# Nanobody variants against a sigma-70 region 4 protein

The target was the RNA polymerase sigma factor 70 region 4 type 2 domain-containing protein from Sphingomonadaceae.

Target sequence: MTGIDEDPDRIRAAVAALPEPMRSVFRLHSADGLDYPTIGNRLGISVCEVERQLAAAIVEIGRTLSNAPDG

Starting nanobody (VHH), numbered sequentially along the chain: EVQVVESGGGLVQPGGSLRLSCAASGFPPHTHILAMGWYRQAPGNQHERVAIIYVGGSTKYPDSVKGRFTISRDNAKNTGYLQMNSLKSEDTAVYYCATFTIGPGYTISSYWGQGTQVTVSS

Predicted complex (target, then binder):
């Protein structure tokens, strides 16, 4: 059984629509597997800010997916 | 290995209630659950999404169950629930939990349980 309601293209589009620095933080963490201190060093932000941006990115992805039409 | 396991199904009279649980585990590192949903399929029918909860807490329900079914999620445990109230014979189906994730390399995946039977009959 396939999950036709959560199209992978919609998920990719939601990630692509993230504003910076959310998108960069999310990419480095989720796609590249980097830990928070490494992300902070690369982006020039604190670990606290990395945490805040990752949380915001995840919430924004959820908002974008929840606004997509069913079906 | 990712596992999605449903529980809580059974036989219930019309007007009754059931609570389904979904336990998901074994995700690769750096995997984020973006949504968790409940789907049902009765013999001879296409499957139907009856509830979905997105990361951040937004939920959606079709009109056929709105006001009767409530999806929730325990963020700490990768566990989801479907509270089904005021059950009708039309709700008889196999119910499936599905999780939708993004992980390393932007890998987008869905993981489905094996289903739990819900039967609403006099």
């Amino acid at each position: 059984m396939t999950g036709i309601d959560e199209d992978p293209d919609r998920i990719r589009a939601a990630v692509a629509a993230l504003p910076e620095p959310m998108r960069s933080v999310f990419r480095l963490h989720s796609a590249d597997g980097l830990d928070y201190p490494t992300i902070g060093n690369r982006l020039g932000i604190s670990v606290c800010e990395v945490e805040r941006q990752l949380a915001a990115a995840i919430v924004e992805i959820g908002r974008t997916l929840s606004n997509a039409p069913d079906g | 290995e990712v596992q999605v396991v449903e529980s809580g199904g059974g036989l219930v009279q019309p007007g009754g209630s059931l609570r389904l649980s979904c336990a998901a585990s074994g995700f690769p590192p750096h995997t984020h659950i973006l949504a968790m949903g409940w789907y049902r399929q009765a013999p001879g029918n296409q499957h139907e999404r009856v509830a979905i909860i997105y990361v951040g807490g937004s939920t959606k329900y079709p009109d056929s169950v709105k006001g009767r079914f409530t999806i929730s999620r325990d963020n700490a445990k990768n566990t989801g629930y479907l509270q089904m109230n005021s059950l009708k014979s039309e709700d008889t189906a196999v119910y499936y939990c599905a999780t939708f994730t993004i992980g390393p390399g932007y890998t987008i995946s869905s993981y489905w349980g094996q289903g739990t039977q819900v039967t609403v009959s006099s």

All structures and binding outcomes described here were predicted by computer, and none was measured.

## CDR3 and CDR1 against the target helices

The first mutant carried p.Phe100Leu in CDR3, and predicted affinity rose. Phe100 had made no stable contact with the target, whereas Leu100 lay against target Ile4, Glu6 and Ile11. Binder Tyr39 and Ala98 also closed on target Ile4, and binder His30 gained a hydrogen bond to the backbone of target His29. A smaller aliphatic side chain probably fitted beside the two isoleucines better than a rigid ring. This mutant became the template, the design on which further changes were made.

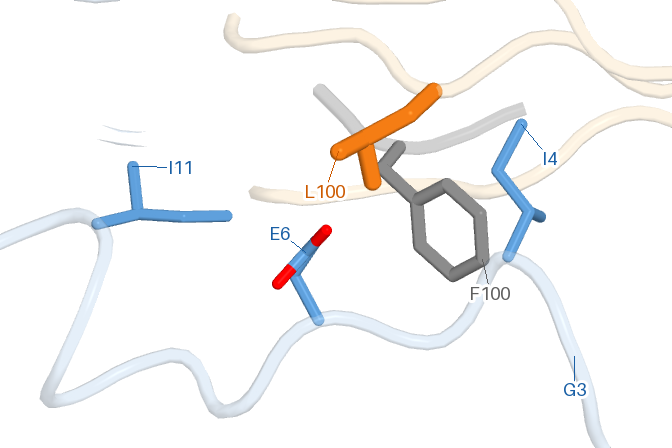
The p.Phe100Leu site, with the old side chain in gray, the new one in orange, and target Gly3, Ile4, Glu6 and Ile11 in blue. The close-ups each come from a single predicted structure, whose polar contacts are dashed; the discussion ignores those that don't recur across predictions.

Further along CDR3, p.Gly105Leu left predicted affinity about level and was not kept. Glycine and leucine both made a backbone-to-backbone hydrogen bond with target Ser30. Such a bond needs no particular side chain, and leucine added no contact of its own.

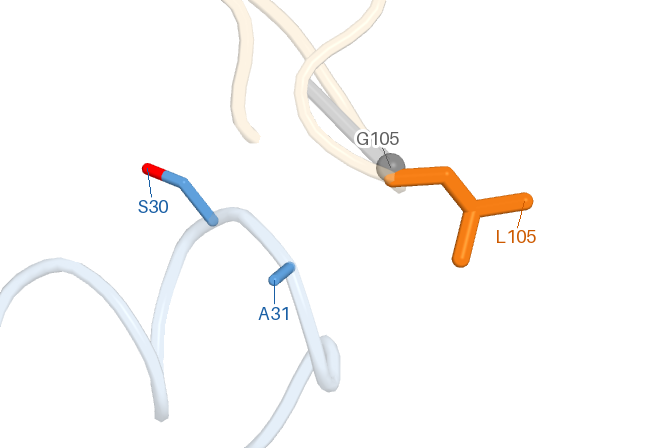
The p.Gly105Leu change beside target Ser30 and Ala31.

In CDR1, p.His30Ser had a roughly neutral predicted effect. His30 had hydrogen-bonded to target His29 and rested against both it and Gly33, while serine only grazed His29. Binder Ala98 and Trp112 also lost contact with target Ile4 and Met1, respectively. The contacts did not explain why these losses cost so little. The template kept histidine.

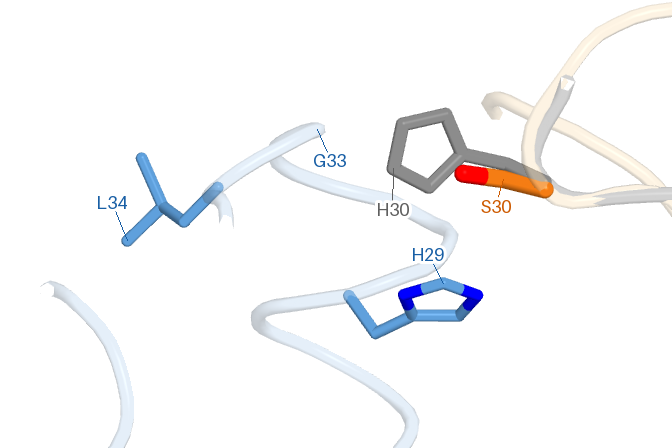
The p.His30Ser change with target His29, Gly33 and Leu34.

The CDR3 change p.Tyr106Arg was expected to reduce affinity. Tyrosine had covered a largely nonpolar patch formed by target Val15, Phe26, Arg27 and Ala31. Arginine gave up that packing and placed its positive charge near target Arg27, so lost burial and repulsion may both have contributed.

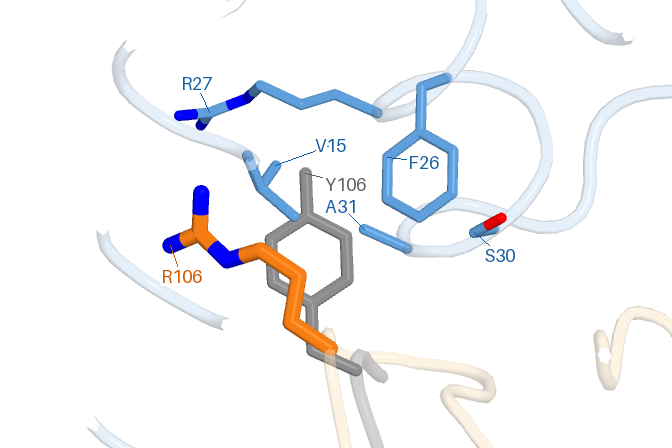
The p.Tyr106Arg change among target Val15, Phe26, Arg27 and Ala31.

Predicted affinity fell with p.Gly103Ala. Neither residue did more than brush target Ser30, but binder His30 lost its hydrogen bonds to target His29 and its contact with Gly33. Glycine allows backbone angles that other residues disfavor, so the added methyl group may have altered CDR3 and disturbed CDR1 indirectly.

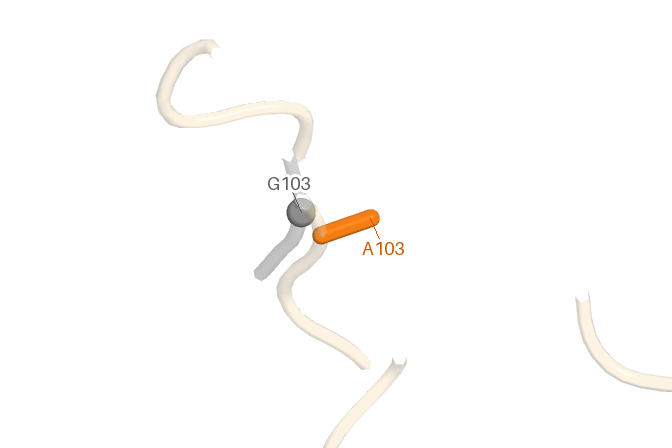
The p.Gly103Ala change, with no target residue near enough to draw.

With p.Tyr106Asp, predicted affinity was essentially unchanged. Aspartate traded the ring's packing for a salt bridge with target Arg27 and a hydrogen bond from its own backbone to target Arg12. Elsewhere CDR1 gained contacts, while binder Lys60 and Gly105 lost their bonds to target Asp70 and Ser30, respectively. Pairing opposite charges plausibly offset the missing ring, but the template retained tyrosine.

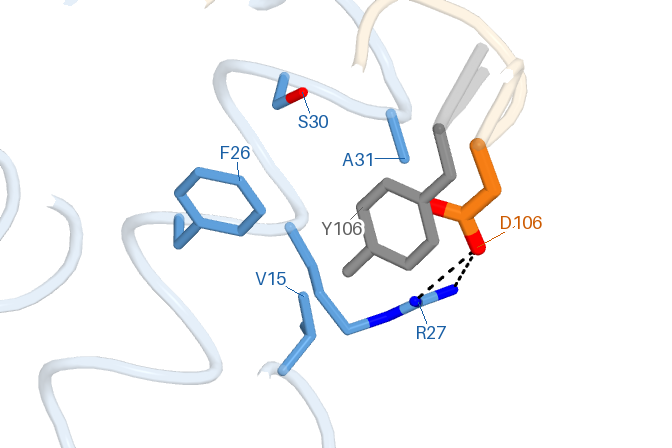
The p.Tyr106Asp change near target Val15, Phe26, Arg27 and Ser30.

## CDR2 and the target's C-terminal region

The predicted effect of p.Tyr54Ala was strongly negative. Tyr54 had lain across target Leu65 and Ser66, where a helix gives way to the C-terminal loop, and alanine scarcely reached target Gly62 and Ser66. The salt bridge from binder Lys60 to target Asp70 disappeared, as did the hydrogen bonds from binder His30 to target His29. The large ring seemed to help seat the nanobody as a whole.

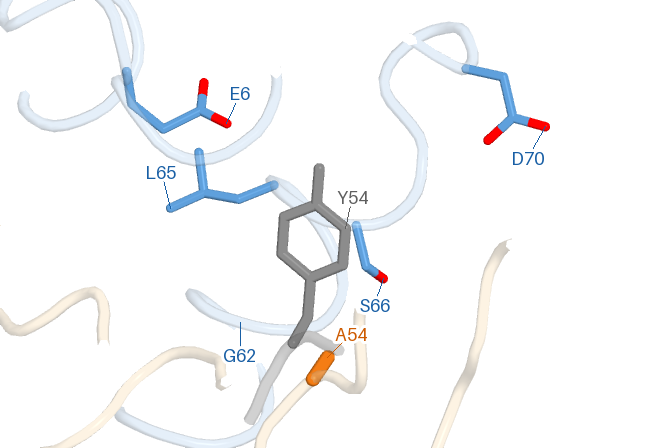
The p.Tyr54Ala change facing target Gly62, Leu65, Ser66 and Asp70.

## The CDR3 tip and its neighbors

For p.Pro104Leu, the predicted effect was positive, and this mutant became the template. Proline had only skimmed target Ser30, while leucine extended that light contact to His29, Ala31 and Gly33. Binder Leu100 meanwhile lost its contact with target Glu6. Longer reach or release of proline's backbone constraint could have helped, though such faint contacts did not settle the cause.

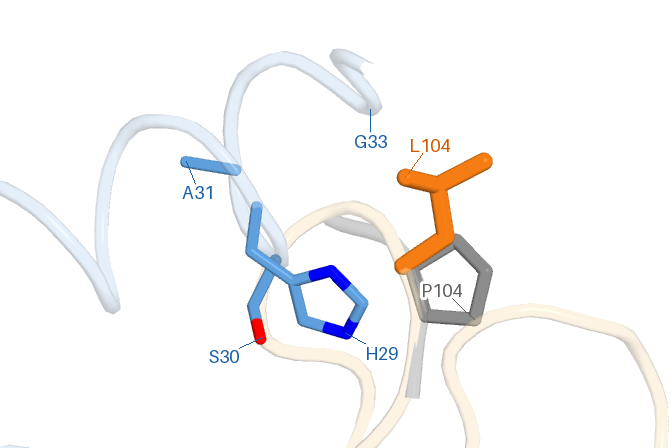
The p.Pro104Leu change alongside target His29, Ser30, Ala31 and Gly33.

On this template, p.Tyr106Asn was expected to reduce affinity. Tyrosine had nestled against target Val15, Phe26, Ser30 and Ala31, and asparagine offered only a hydrogen bond to Ser30. New contacts from binder Tyr39 and Leu100 to the target's N-terminal loop did not make up the difference. Although similar in size to aspartate, asparagine lacked the charge that had apparently compensated for the ring.

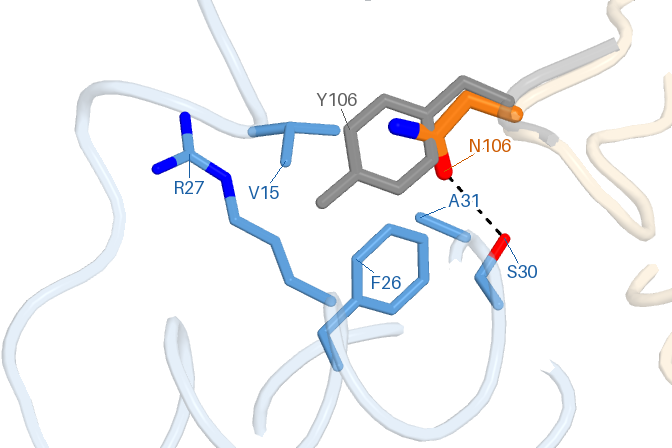
The p.Tyr106Asn change with target Val15, Phe26, Ser30 and Ala31.

In neighboring CDR1, p.His32Phe made little difference to predicted affinity and was not carried forward. Histidine had hydrogen-bonded to target His29 and pressed against it and Ile58. Phenylalanine lost the bond but kept the packing and extended it to target Phe26 and Leu54. The wider nonpolar contact appeared to balance the lost polar one.

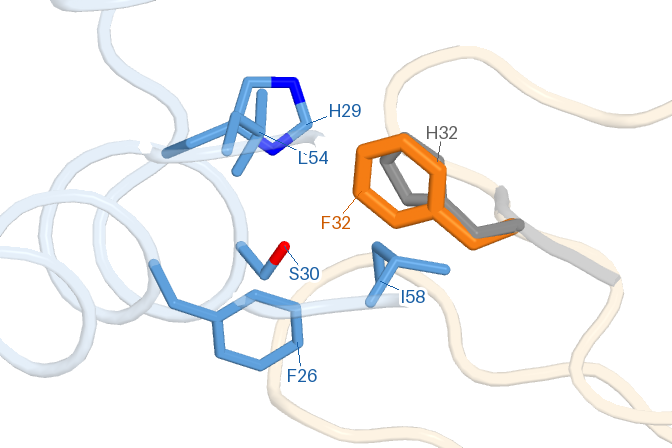
The p.His32Phe change among target Phe26, His29, Leu54 and Ile58.

Back in CDR3, p.Ile108Tyr had a negative predicted effect. Isoleucine had sat against target Pro8 and Ile11. Tyrosine kept Ile11, exchanged Pro8 for target Glu6 and Asp7, and hydrogen-bonded to the Glu6 backbone. Binder Tyr39 gained contacts, but Leu100 lost its hold on target Ile11. The bulkier ring may have disrupted a compact nonpolar cluster that mattered more than the added hydrogen bonding.

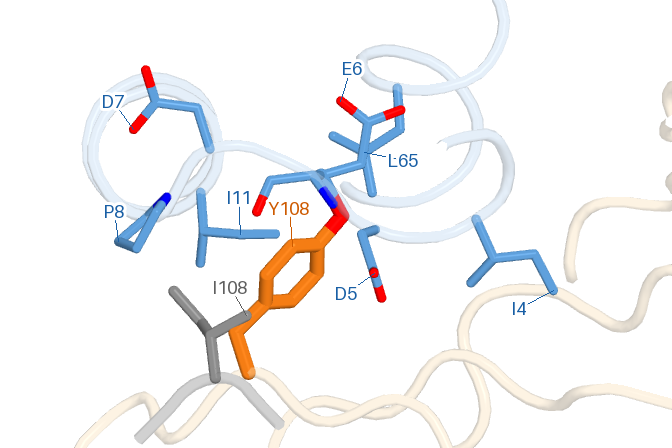
The p.Ile108Tyr change beside target Glu6, Asp7, Pro8 and Ile11.

When p.Tyr106Gln was introduced, predicted affinity fell. Of the target patch that tyrosine had covered, glutamine held only Phe26, although binder Tyr54 and Leu100 picked up contacts with target Glu6. As with asparagine, a neutral amide seemed to supply neither the ring's broad surface nor a compensating charge.

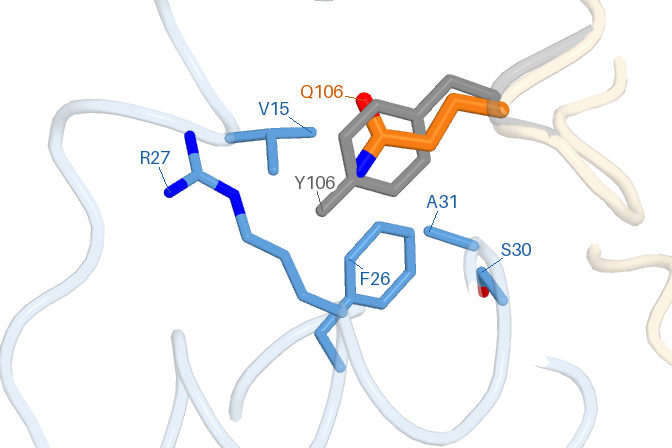
The p.Tyr106Gln change near target Val15, Phe26, Ser30 and Ala31.

The p.Gly103Leu change was expected to reduce affinity. Despite its size, leucine remained at the fringe of target Ser30, just as glycine had. Binder Tyr39 and Leu100 even gained contacts with the target's N-terminal loop, so the contacts did not account for the result. Taken with the alanine mutant, it suggested that CDR3 relied on glycine's backbone freedom here.

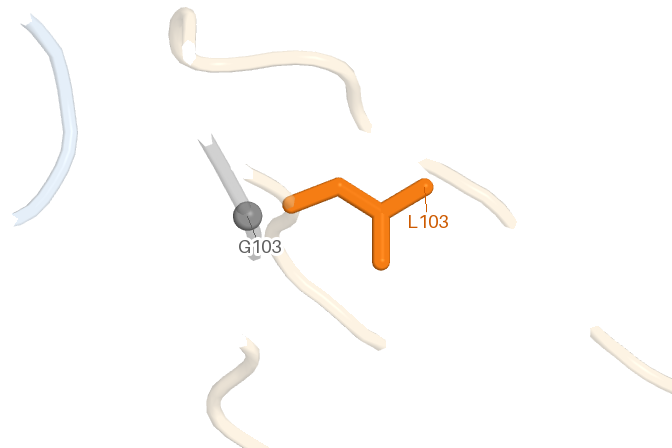
The p.Gly103Leu change, with no target residue within drawing range.

Predicted affinity held steady with p.Gly105Gln, and the template stayed as it was. The main-chain hydrogen bond to target Ser30 persisted, binder Gly103 added a backbone bond to the same serine, and binder Leu100 regained target Glu6. Since both a polar and a nonpolar replacement were tolerated, position 105 probably contributed mainly through its backbone.

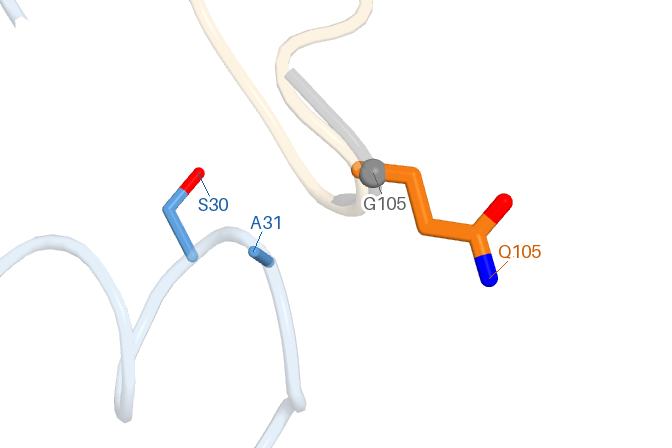
The p.Gly105Gln change next to target Ser30 and Ala31.

## The CDR3 base and the target's N-terminal loop

The p.Leu100Ile change was expected to enhance affinity, and it entered the template. Leucine had contacted target Ile4 and Ile11, whereas isoleucine met Thr2 and Ile4 as the nanobody shifted on the target. Binder Leu34 moved from target Ile61 and Leu65 onto Ile4, and binder His32 reached target Leu54. Binder Tyr39 exchanged its contact with target Ile4 for a hydrogen bond to the Thr2 backbone. Isoleucine branches closer to the main chain than leucine, a difference in shape that may have favored this rearranged grip on the loop.

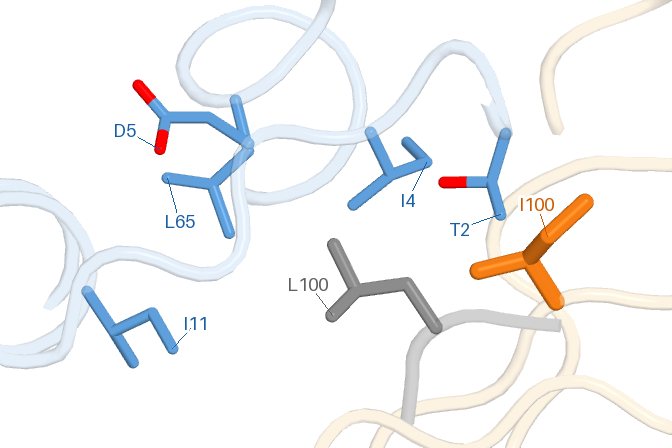
The p.Leu100Ile change with target Thr2, Ile4, Ile11 and Leu65.

## The CDR1 and CDR2 surfaces

With p.His30Asn, predicted affinity fell sharply. Histidine had spanned target His29 and Gly33 and hydrogen-bonded to the Gly33 backbone, while asparagine confined its packing and bonding to His29. Binder Leu34, Ala35 and Tyr39 also lost their contacts with target Ile4 or Thr2. Serine had been tolerated on an earlier template, so the penalty may have reflected the shifted binding arrangement, or asparagine itself, more than a general need for histidine.

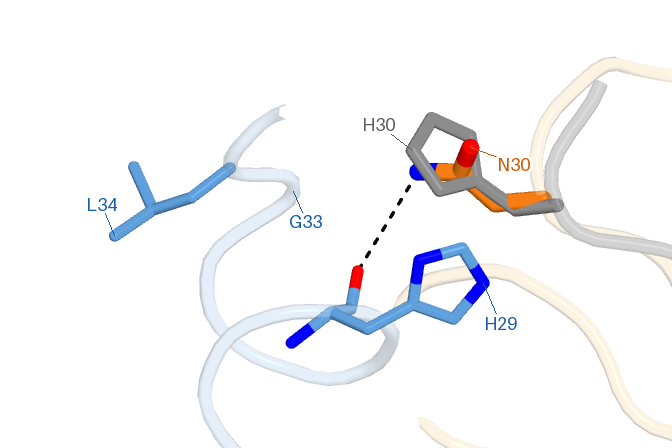
The p.His30Asn change beside target His29, Gly33 and Leu34.

The p.His32Val mutant had a strongly negative predicted effect. Valine still touched target Ile58 but lost histidine's hydrogen bond to target His29 and its contact with Leu54. The nanobody changed position, and its Tyr39 and Tyr54 lost hydrogen bonds to the target's N-terminal backbone. Given the earlier tolerance of phenylalanine, the reach of a ring probably mattered more here than the hydrogen bond alone.

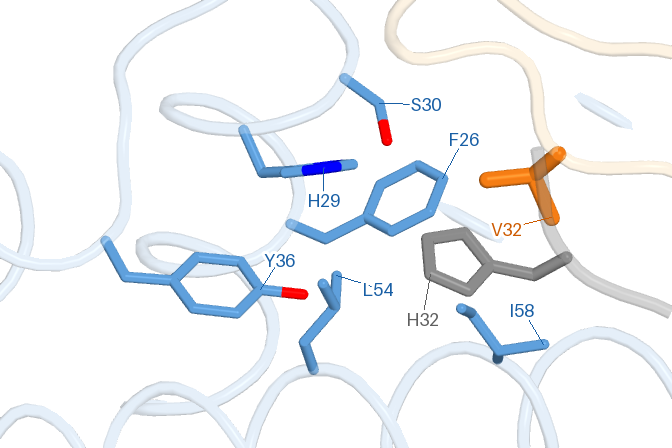
The p.His32Val change among target Phe26, His29, Leu54 and Ile58.

In CDR2, p.Tyr61Arg was expected to leave affinity much the same and was not adopted. Tyrosine had made only glancing contact with target Asp70 and Gly71. Arginine hydrogen-bonded to Asp70 through its own backbone but formed no salt bridge, so the new charge apparently went unused.

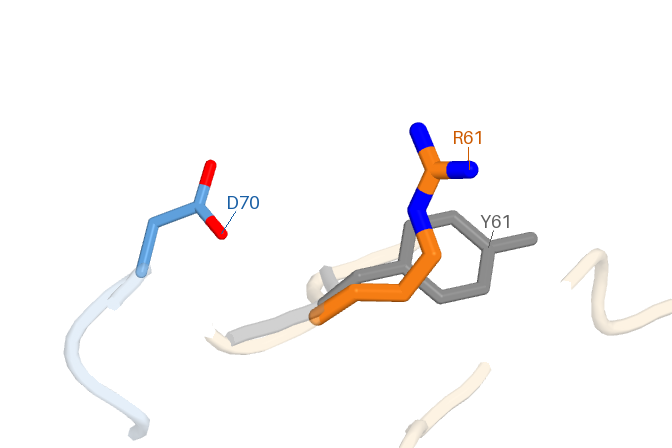
The p.Tyr61Arg change near target Asp70.

The CDR1 change p.Leu34Val was expected to reduce affinity greatly. Binder Leu34 had rested on target Ile4, while valine met target Leu65 in a repositioned complex. Binder Ala35, Tyr39 and Tyr54 lost their contacts with target Ile4, Thr2 and Gly3, respectively. New interactions, including a salt bridge from binder Arg49 to target Asp70, did not compensate. Valine was perhaps too short to hold the N-terminal loop in place.

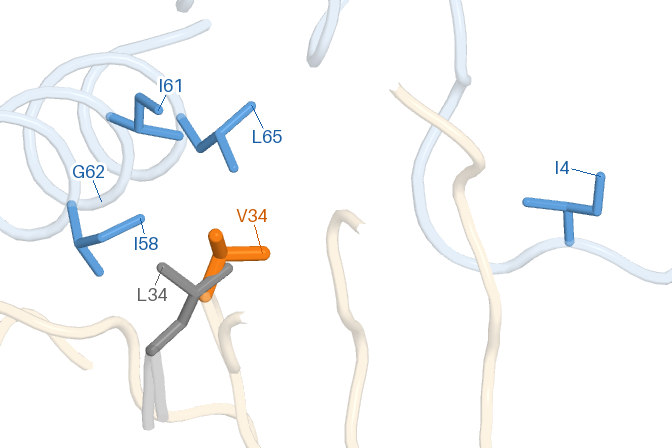
The p.Leu34Val change facing target Ile4, Ile61, Gly62 and Leu65.

## The whole interface

The best design combined p.Phe100Ile, reached by way of leucine, with p.Pro104Leu. Its predicted affinity was far above that of the start, and its interface was modelled with confidence.

Final sequence: EVQVVESGGGLVQPGGSLRLSCAASGFPPHTHILAMGWYRQAPGNQHERVAIIYVGGSTKYPDSVKGRFTISRDNAKNTGYLQMNSLKSEDTAVYYCATITIGLGYTISSYWGQGTQVTVSS

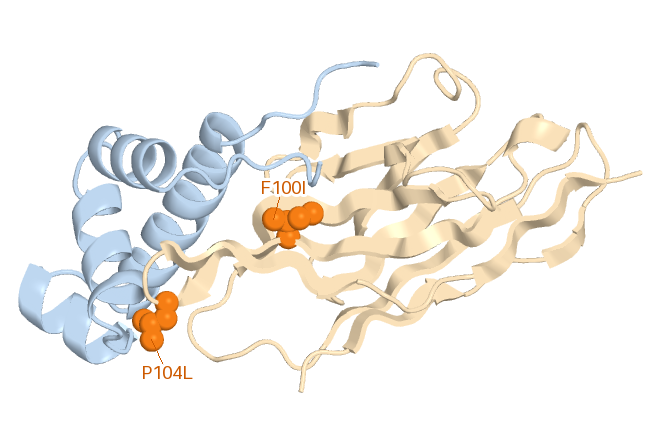
The final complex, with the target in pale blue, the binder in pale orange, and the side chains that differ from the start as orange spheres.

Around the target's N-terminal loop and Ile11, the predictions favored aliphatic binder side chains of particular shapes. Isoleucine ranked above leucine, and leucine above phenylalanine, at position 100. Leu34 was preferred to the shorter valine, and Ile108 to the bulkier tyrosine.

Elsewhere they favored rings on the binder: Tyr54 against target Ile4 and Ser66, histidine or phenylalanine at 32 beside target His29 and Ile58, and Tyr106 over target Val15 and Phe26. Of the replacements tried at 106, only aspartate, paired with target Arg27, matched tyrosine. At the CDR3 tip, glycine was preferred at 103 and leucine at 104, while binder positions 105 and 61 tolerated the changes tried.

The predictions argued against arginine or a neutral amide at binder position 106, and against adding a side chain at 103. They weighed most heavily against alanine at 54 and, on the final template, asparagine at 30 and valine at 32 or 34.